# A minibinder on the strands of a winged helix-turn-helix domain

The binder covered a surface of β-strands and neighbouring loops on a winged helix-turn-helix DNA-binding protein from Gammaproteobacteria. A tryptophan lay in the middle of this surface, with a proline-containing loop at one margin and a polar patch, including a glutamate and a threonine, at another.

Target sequence: MRNETINKALAHLPATRAELAERLGVKEAQARSIAKNLIDNRYAEEWGQAPTDKGVWTAVLHATGKVPV

Starting binder, 85 residues: SLNLLEIKITDPDGSTRPAFVEGNTFIIKTSNGNEQEAKIVGAMIDDDKLYLIVEERGKGILIRVKVDKKDEDRVARRLRKAAAQ

Predicted structure:
């Protein structure tokens, strides 16, 4: 994933995956892929939960402070 | 100050880790060793589970606090005192 894409995604955190999709203007499937990439590379991690509009509690992604090279 | 409280939280994946309360601030260390902070705004017990309620950059976040049921009321009162600071 390009550094520009990483930085854009991180600027919208903290967020659930649904919020990230909305804020980036992408499909939820793409937001899930972005979130996985951020977590796998330690740019983000999950703590805490927030409700979706359907009342389901879902994880909140937070930026770790790691900066892309 | 000497008012640093250590708590255990449950992450969304079910694992636990330490976090800290100092004044009205929730503090957690990321896997990178950096600190993240959020303002404590309350605590609640729902379905026999204790949650800390924090706010970060305008976003309300619920955090499951791992505590024995017998201690839930006492810990909830302590966390609510933190929220009032």
């Amino acid at each position: 994933m390009r550094n520009e894409t990483i930085n854009k995604a991180l600027a919208h955190l903290p967020a659930t995956r649904a919020e990230l999709a909305e804020r980036l203007g992408v499909k939820e499937a793409q937001a899930r892929s972005i979130a996985k990439n951020l977590i796998d590379n330690r740019y983000a991690e999950e703590w805490g939960q927030a409700p979706t509009d359907k009342g389901v509690w879902t994880a909140v992604l937070h930026a770790t402070g790691k900066v892309p090279v | 100050s000497l008012n640093l409280l250590e708590i255990k939280i449950t992450d969304p994946d079910g694992s636990t880790r330490p976090a800290f309360v100092e004044g009205n601030t929730f503090i957690i260390k990321t896997s990178n060793g950096n600190e993240q902070e959020a303002k404590i705004v309350g605590a609640m017990i729902d379905d026999d589970k204790l949650y800390l309620i924090v706010e970060e950059r305008g976003k309300g976040i619920l955090i499951r606090v791992k505590v024995d049921k017998k201690d839930e009321d006492r810990v909830a009162r302590r966390l609510r005192k933190a929220a009032a600071q």

All structures and binding outcomes described here were computed rather than measured. Each trial mutated the current lead, the best design up to that point, and was compared with it.

## The target's Pro14 loop and Trp47

Trial 1 made E56D, and owing to this mutation the complex was predicted to strengthen. Binder Glu56, on strand 5, had rested against target Pro14, and the shorter aspartate kept both the contact and the charge. Binder Lys59 gained a hydrogen bond to the backbone of target Ala11 and packing against target His12 and Leu13. The shorter acid may have let this lysine settle against the target. E56D was carried forward.

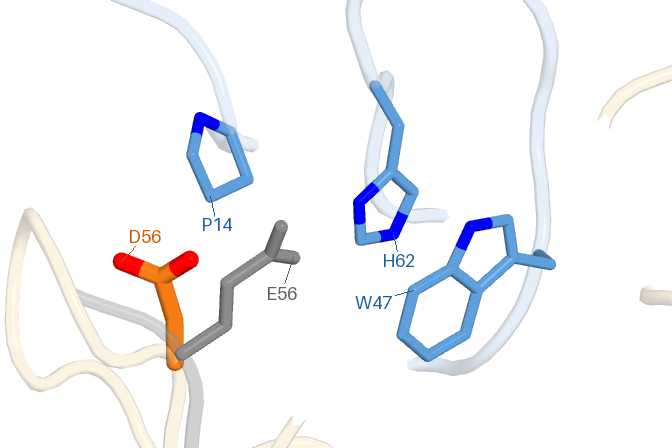
E56D, with the old side chain in gray, the new one in orange, and target Pro14, Trp47 and His62 in blue. Dashes in these pictures mark polar contacts in a single prediction; some don't hold up in repeat predictions, and the text doesn't count them.

Within the binder, the Q36N/I61L change of trial 2 did not appreciably alter predicted affinity. On binder strand 4, Asn36 kept glutamine's hydrogen bond to target Trp47 and packed against the ring, but no longer reached the backbone of target Ala63. On strand 6, Leu61 added target Val60 to the existing Pro14 contact, while binder Ile63 lost target Trp47. Gains and losses may have cancelled, and the current lead stayed.

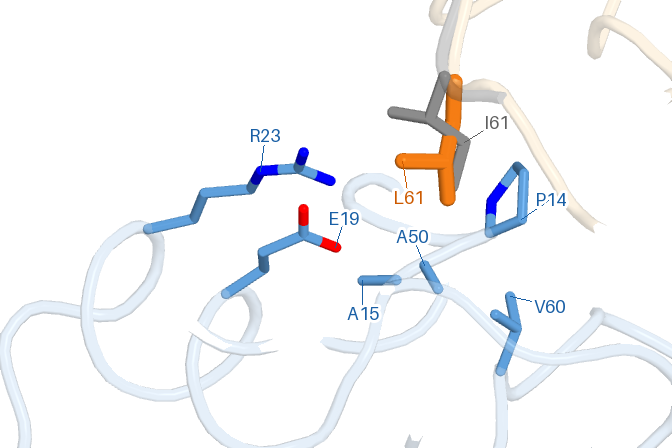
I61L beside target Pro14, Ala15 and Val60.

Carrying D11A/F26W/I28V in trial 3, the binder was predicted to interact far more weakly than the current lead. Binder Phe26 and Ile28, on strand 3, had both lain against target Trp47, which Asp11 on strand 1 only grazed. Enlarging one hydrophobic side chain while shrinking its neighbour may have spoiled the fit around the indole ring, but the variant could not be placed reliably enough to check.

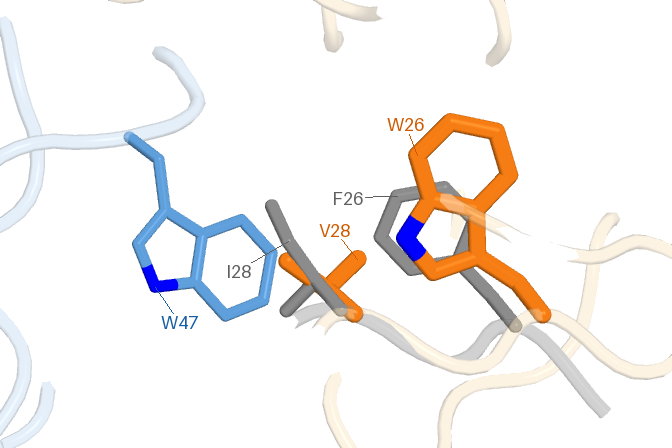
I28V and F26W around target Trp47.

In trial 4, I28Q/Y51L/D56L left the design an about equally good binder in the prediction, and was not kept. Binder Gln28 still met target Trp47, Leu51 lost tyrosine's faint contact with target Gln49, and Leu56 moved from target Pro14 to Trp47. The binder shifted, losing the salt bridge from its Arg17 to target Glu45 and forming another from its Lys59 to target Glu19. A similar outcome thus concealed a different arrangement.

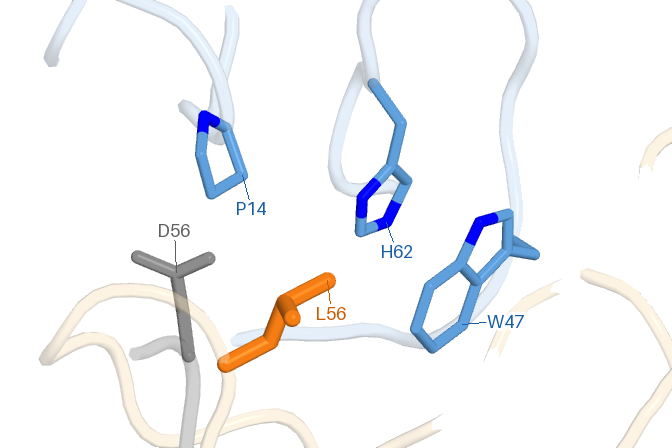
D56L with target Pro14, Trp47 and His62.

## Around target Thr64 and Trp47

Trial 5 introduced P12V/N32T/Q36H, and with these mutations the modelled complex weakened. In the binder's loops, Val12 exchanged proline's contact with target Trp47 for one with Gln49, and Thr32 hydrogen-bonded to the backbone of target Thr64. Binder His36 kept the bond to target Ala63 but lost the one to Trp47, and binder Ile63 also left that ring. A looser hold on the tryptophan was a plausible cause, though no mutation was isolated.

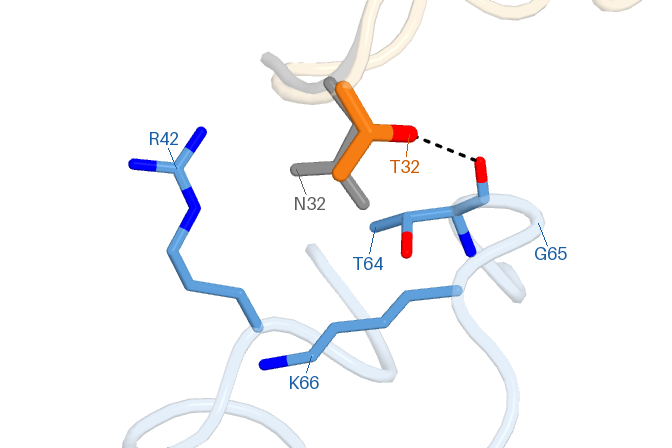
N32T near target Arg42, Thr64 and Lys66.

The I28L change of trial 6 left the binder's predicted affinity essentially unaltered. Leucine lay against target Trp47 as isoleucine had, suggesting that this position accepted either branching pattern in a hydrophobic side chain of that size. The current lead kept Ile28.

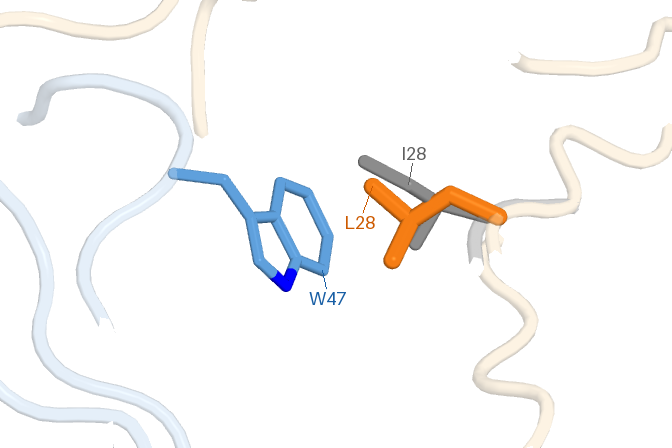
I28L next to target Trp47.

With N32V/K59T in trial 7, the computed interaction roughly matched that of the current lead, which stayed in place. Binder Val32 could not make asparagine's hydrogen bond to target Thr64, but touched both Thr64 and Lys66. Binder Thr59 retained only target Pro14 from the lysine's contacts. Either the lost hydrogen bonds contributed little, as is common near solvent, or the new packing offset them.

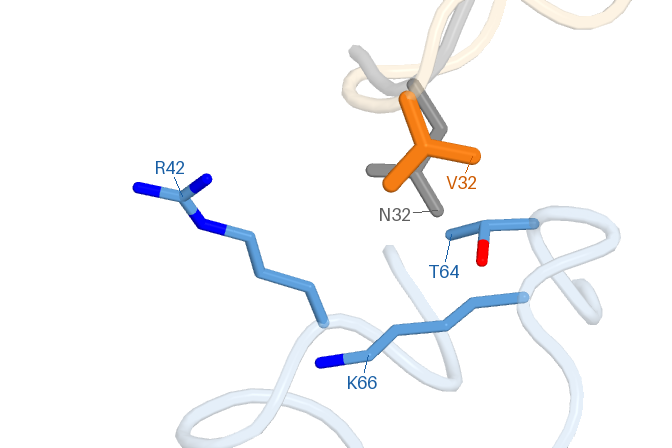
N32V with target Arg42, Thr64 and Lys66.

## The binder's sheet across the target's strands

In trial 8, R17H/F26D/I61Y left the design a far weaker predicted binder, with no dependable bound structure. Binder Arg17 had paired with target Glu45, Phe26 had covered target Trp47, and Ile61 had met target Pro14. Histidine is shorter than arginine and mostly neutral, aspartate is costly to bury, and tyrosine needs extra room. Any of these could have contributed.

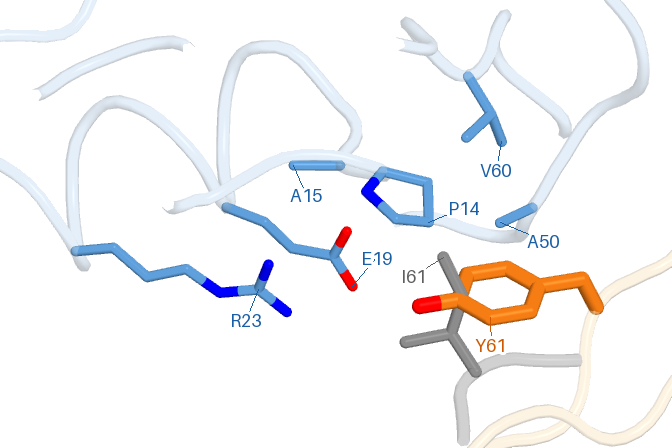
I61Y with target Pro14, Ala15 and Val60.

Owing to D11W/N34H/L62H, the complex in trial 9 was predicted to weaken greatly. Binder Trp11 turned a glancing contact into packing against target Glu46 and Trp47, but binder Pro12 lost target Trp47 and Ala59. Binder His34 touched target Gly65 in place of a hydrogen bond to the Thr64 backbone, and binder His62 stayed peripheral. The large ring may have displaced the proline beside it.

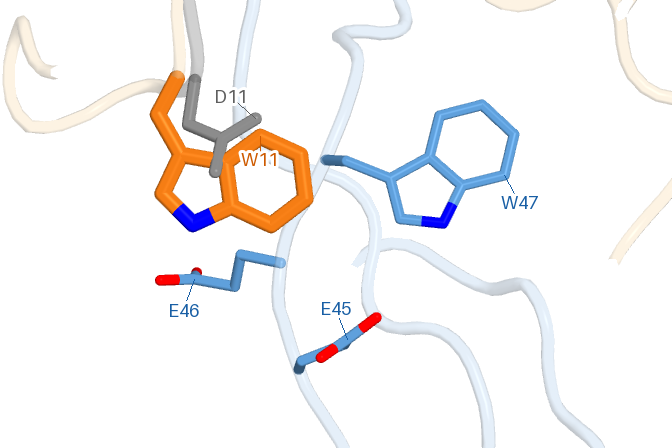
D11W beside target Glu45, Glu46 and Trp47.

Within the binder, K59V/I63N/V65Y sharply decreased predicted affinity in trial 10. Binder Lys59 had lain along target residues 11 to 14. On strand 6, binder Ile63 had covered target Trp47, Gly48 and Val60, and Val65 had also met the tryptophan. No reliable complex emerged, but a polar amide and a bulky phenol probably suited this close hydrophobic packing poorly.

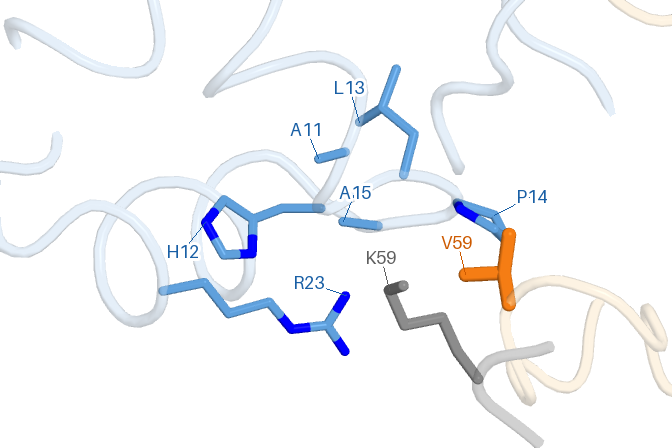
K59V with target Ala11, His12, Leu13 and Pro14.

Carrying P12S/F26M/K29E in trial 11, the binder formed a modelled interaction far weaker than that of the current lead. Binder Ser12 lost proline's contact with target Trp47 and only brushed Ala59. Binder Met26 still met the tryptophan, while Glu29 lost lysine's slight contact with target Glu45, perhaps through repulsion. The binder shifted, and its Met44 came away from target Trp57. As in trials 5 and 9, a poorer result accompanied the separation of binder position 12 from the central tryptophan.

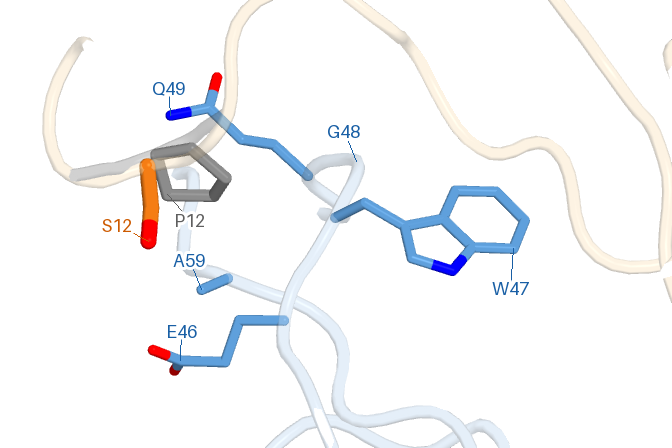
P12S near target Glu46, Trp47 and Ala59.

## Binder strands 4 and 6

In trial 12, N34A/I61M/L62I made the design a stronger predicted binder. Binder Ala34 gave up the hydrogen bond to the backbone of target Thr64, and Ile62, like leucine, only skimmed the target. Binder Met61 reached target Ala15 and Val60 as well as Pro14. Its long, flexible side chain plausibly filled that nonpolar patch better, although it was never tested alone. All three mutations were carried forward.

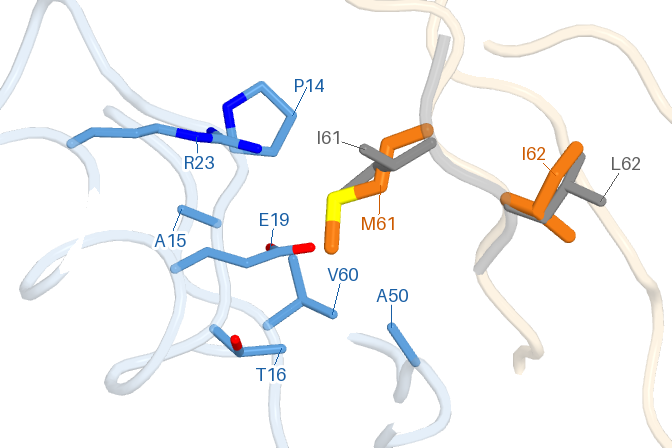
I61M and L62I with target Pro14, Ala15, Ala50 and Val60.

Trial 13 made Q36E/K59R/I62N, and the complex was predicted to weaken severely, with no trustworthy arrangement. Binder Gln36 had hydrogen-bonded to target Trp47 and the Ala63 backbone, and a charged glutamate lacks the amide's hydrogen-bond donor. Arginine also brought a broader head to binder position 59, beside target His12, and asparagine made the peripheral position 62 polar. Their effects could not be separated.

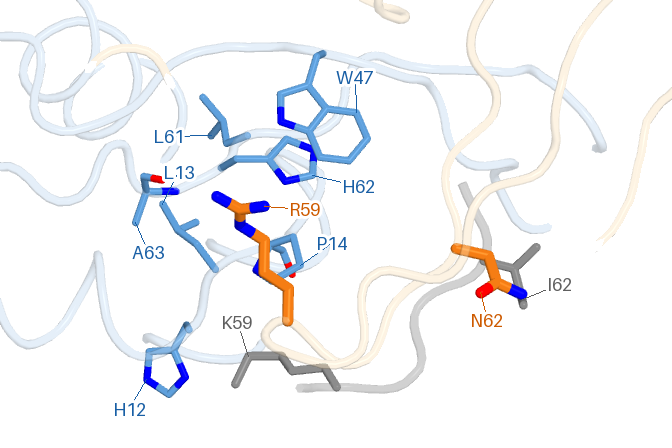
K59R and I62N with target His12, Leu13, Pro14 and Trp47.

## The binder's loop at position 32, helix and sheet

The N32E change of trial 14 greatly decreased the binder's computed affinity. In the current lead, binder Asn32 had rested against target Thr64 and Lys66. An acid near a lysine looked chemically reasonable, yet the variant could not be placed with confidence, and the contacts did not explain why.

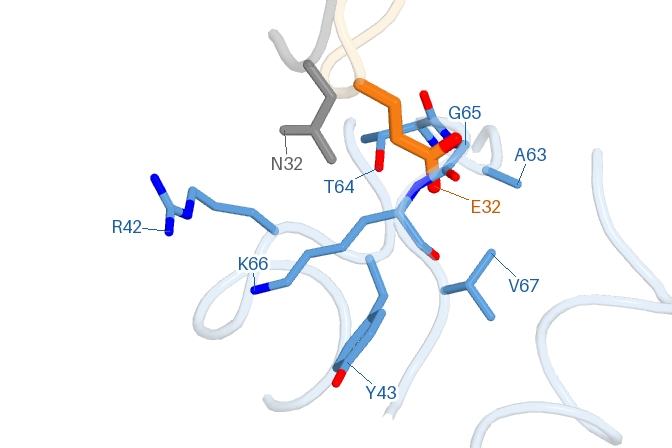
N32E with target Arg42, Thr64 and Lys66.

With V75A in trial 15, the predicted interaction was far weaker than that of the current lead, and its geometry was uncertain. Binder Val75 lay in the helix and had no lasting contact with the target. Trimming it may have loosened the binder's own core, which would affect the interface indirectly.

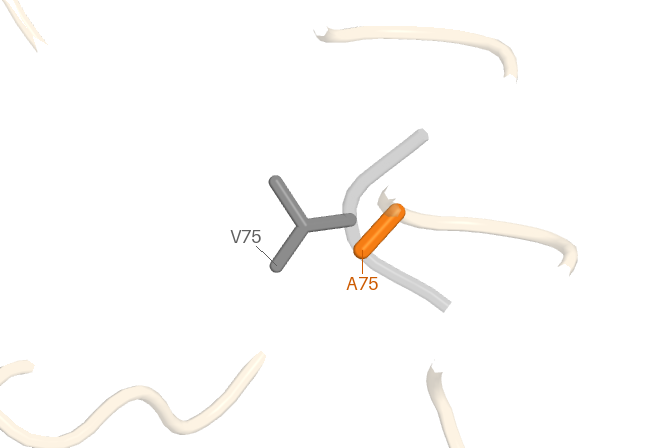
V75A, with no target residue near enough to be drawn.

In trial 16, R17H/A34I/I63V left a much weaker predicted binder, again without a reliable bound structure. The mutations removed the arginine that paired with target Glu45, added bulk near target Thr64, and shortened the side chain over target Trp47, Gly48 and Val60. Binder positions 17 and 63 had each figured in an earlier large loss, but neither was changed alone.

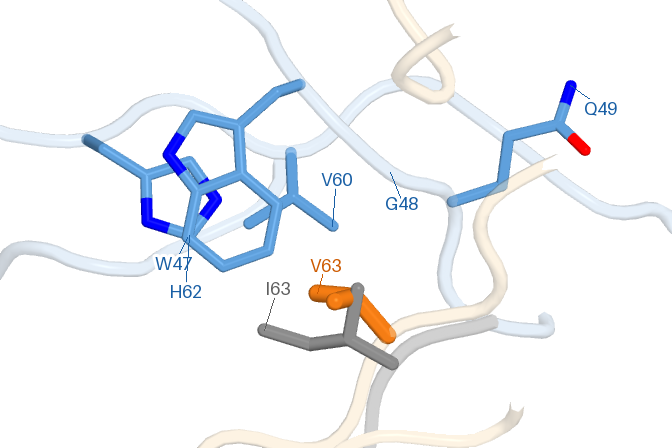
I63V with target Trp47, Gly48 and Val60.

Owing to N32E/R64F, the complex in trial 17 was predicted to strengthen, and both mutations were kept. Binder Glu32 retained the contacts with target Thr64 and Lys66 and added a salt bridge to target Arg42. On strand 6, binder Phe64 preserved the backbone-to-backbone hydrogen bond with target Gln49 but lost arginine's side-chain bond to it. The ring lay against target Pro51 and Trp57, both good partners for an aromatic group, and binder Tyr51 also reached Trp57. Since N32E alone had fared so poorly, R64F made the difference, perhaps by anchoring the binder so that the salt bridge could form. Whether the glutamate itself helped remained untested.

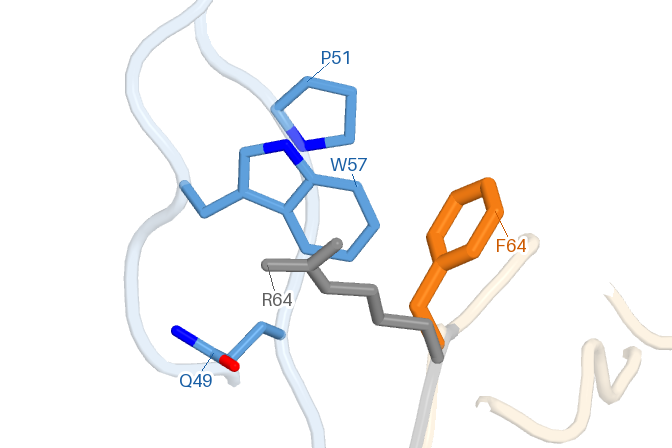
R64F beside target Gln49, Pro51 and Trp57.

Within the binder, the E32P change of trial 18 greatly decreased predicted affinity. Binder Pro32 lost the salt bridge to target Arg42 and the packing against Thr64 and Lys66. Binder Thr30 also lost its hold on target Thr64, and Ser31 a hydrogen bond to target Glu45. Proline restricts the backbone and lacks an amide hydrogen, so it probably reshaped the loop.

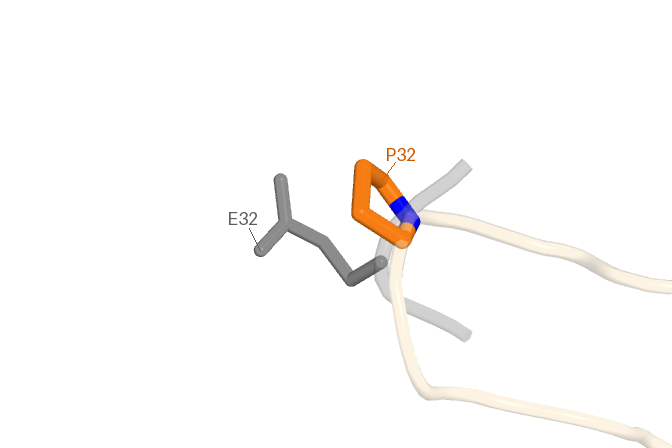
E32P, with no target residue close enough to be shown.

## The interface as a whole

The best design came from trial 17 and carried N32E/N34A/E56D/I61M/L62I/R64F. It was predicted to bind far better than the starting design, with a confidently modelled interface.

Final binder: SLNLLEIKITDPDGSTRPAFVEGNTFIIKTSEGAEQEAKIVGAMIDDDKLYLIVEDRGKGMIIFVKVDKKDEDRVARRLRKAAAQ

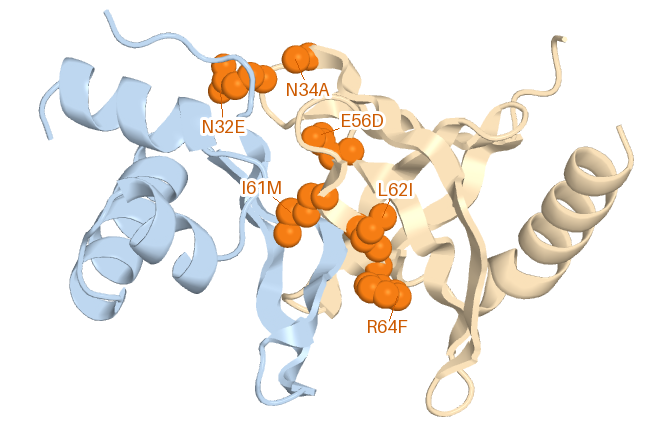
The final complex, with the target in pale blue, the binder in pale orange and the side chains that differ from the start as orange spheres.

The predictions favored a hydrophobic enclosure for target Trp47, built from binder Pro12, Phe26, Ile28 or Leu28, Ile63 and Val65, with an amide at position 36 hydrogen-bonding to the ring. Near target Pro14, they favored a short acid at binder position 56 and a design with flexible, nonpolar Met61. Against target Pro51 and Trp57, they favored an aromatic ring at binder position 64, with its backbone paired to target Gln49. At the polar margin, the best design held target Glu45 with binder Arg17 and Ser31, and target Arg42 with binder Glu32, an acid that was favored only alongside Phe64.

The predictions argued against proline at binder position 32 and against trimming Val75 in the helix. Less certainly, because the mutations came in groups, they also argued against replacing binder Pro12 or Arg17, and against putting charged, polar or oversized side chains at binder positions 26, 63 and 65 around the target's central tryptophan.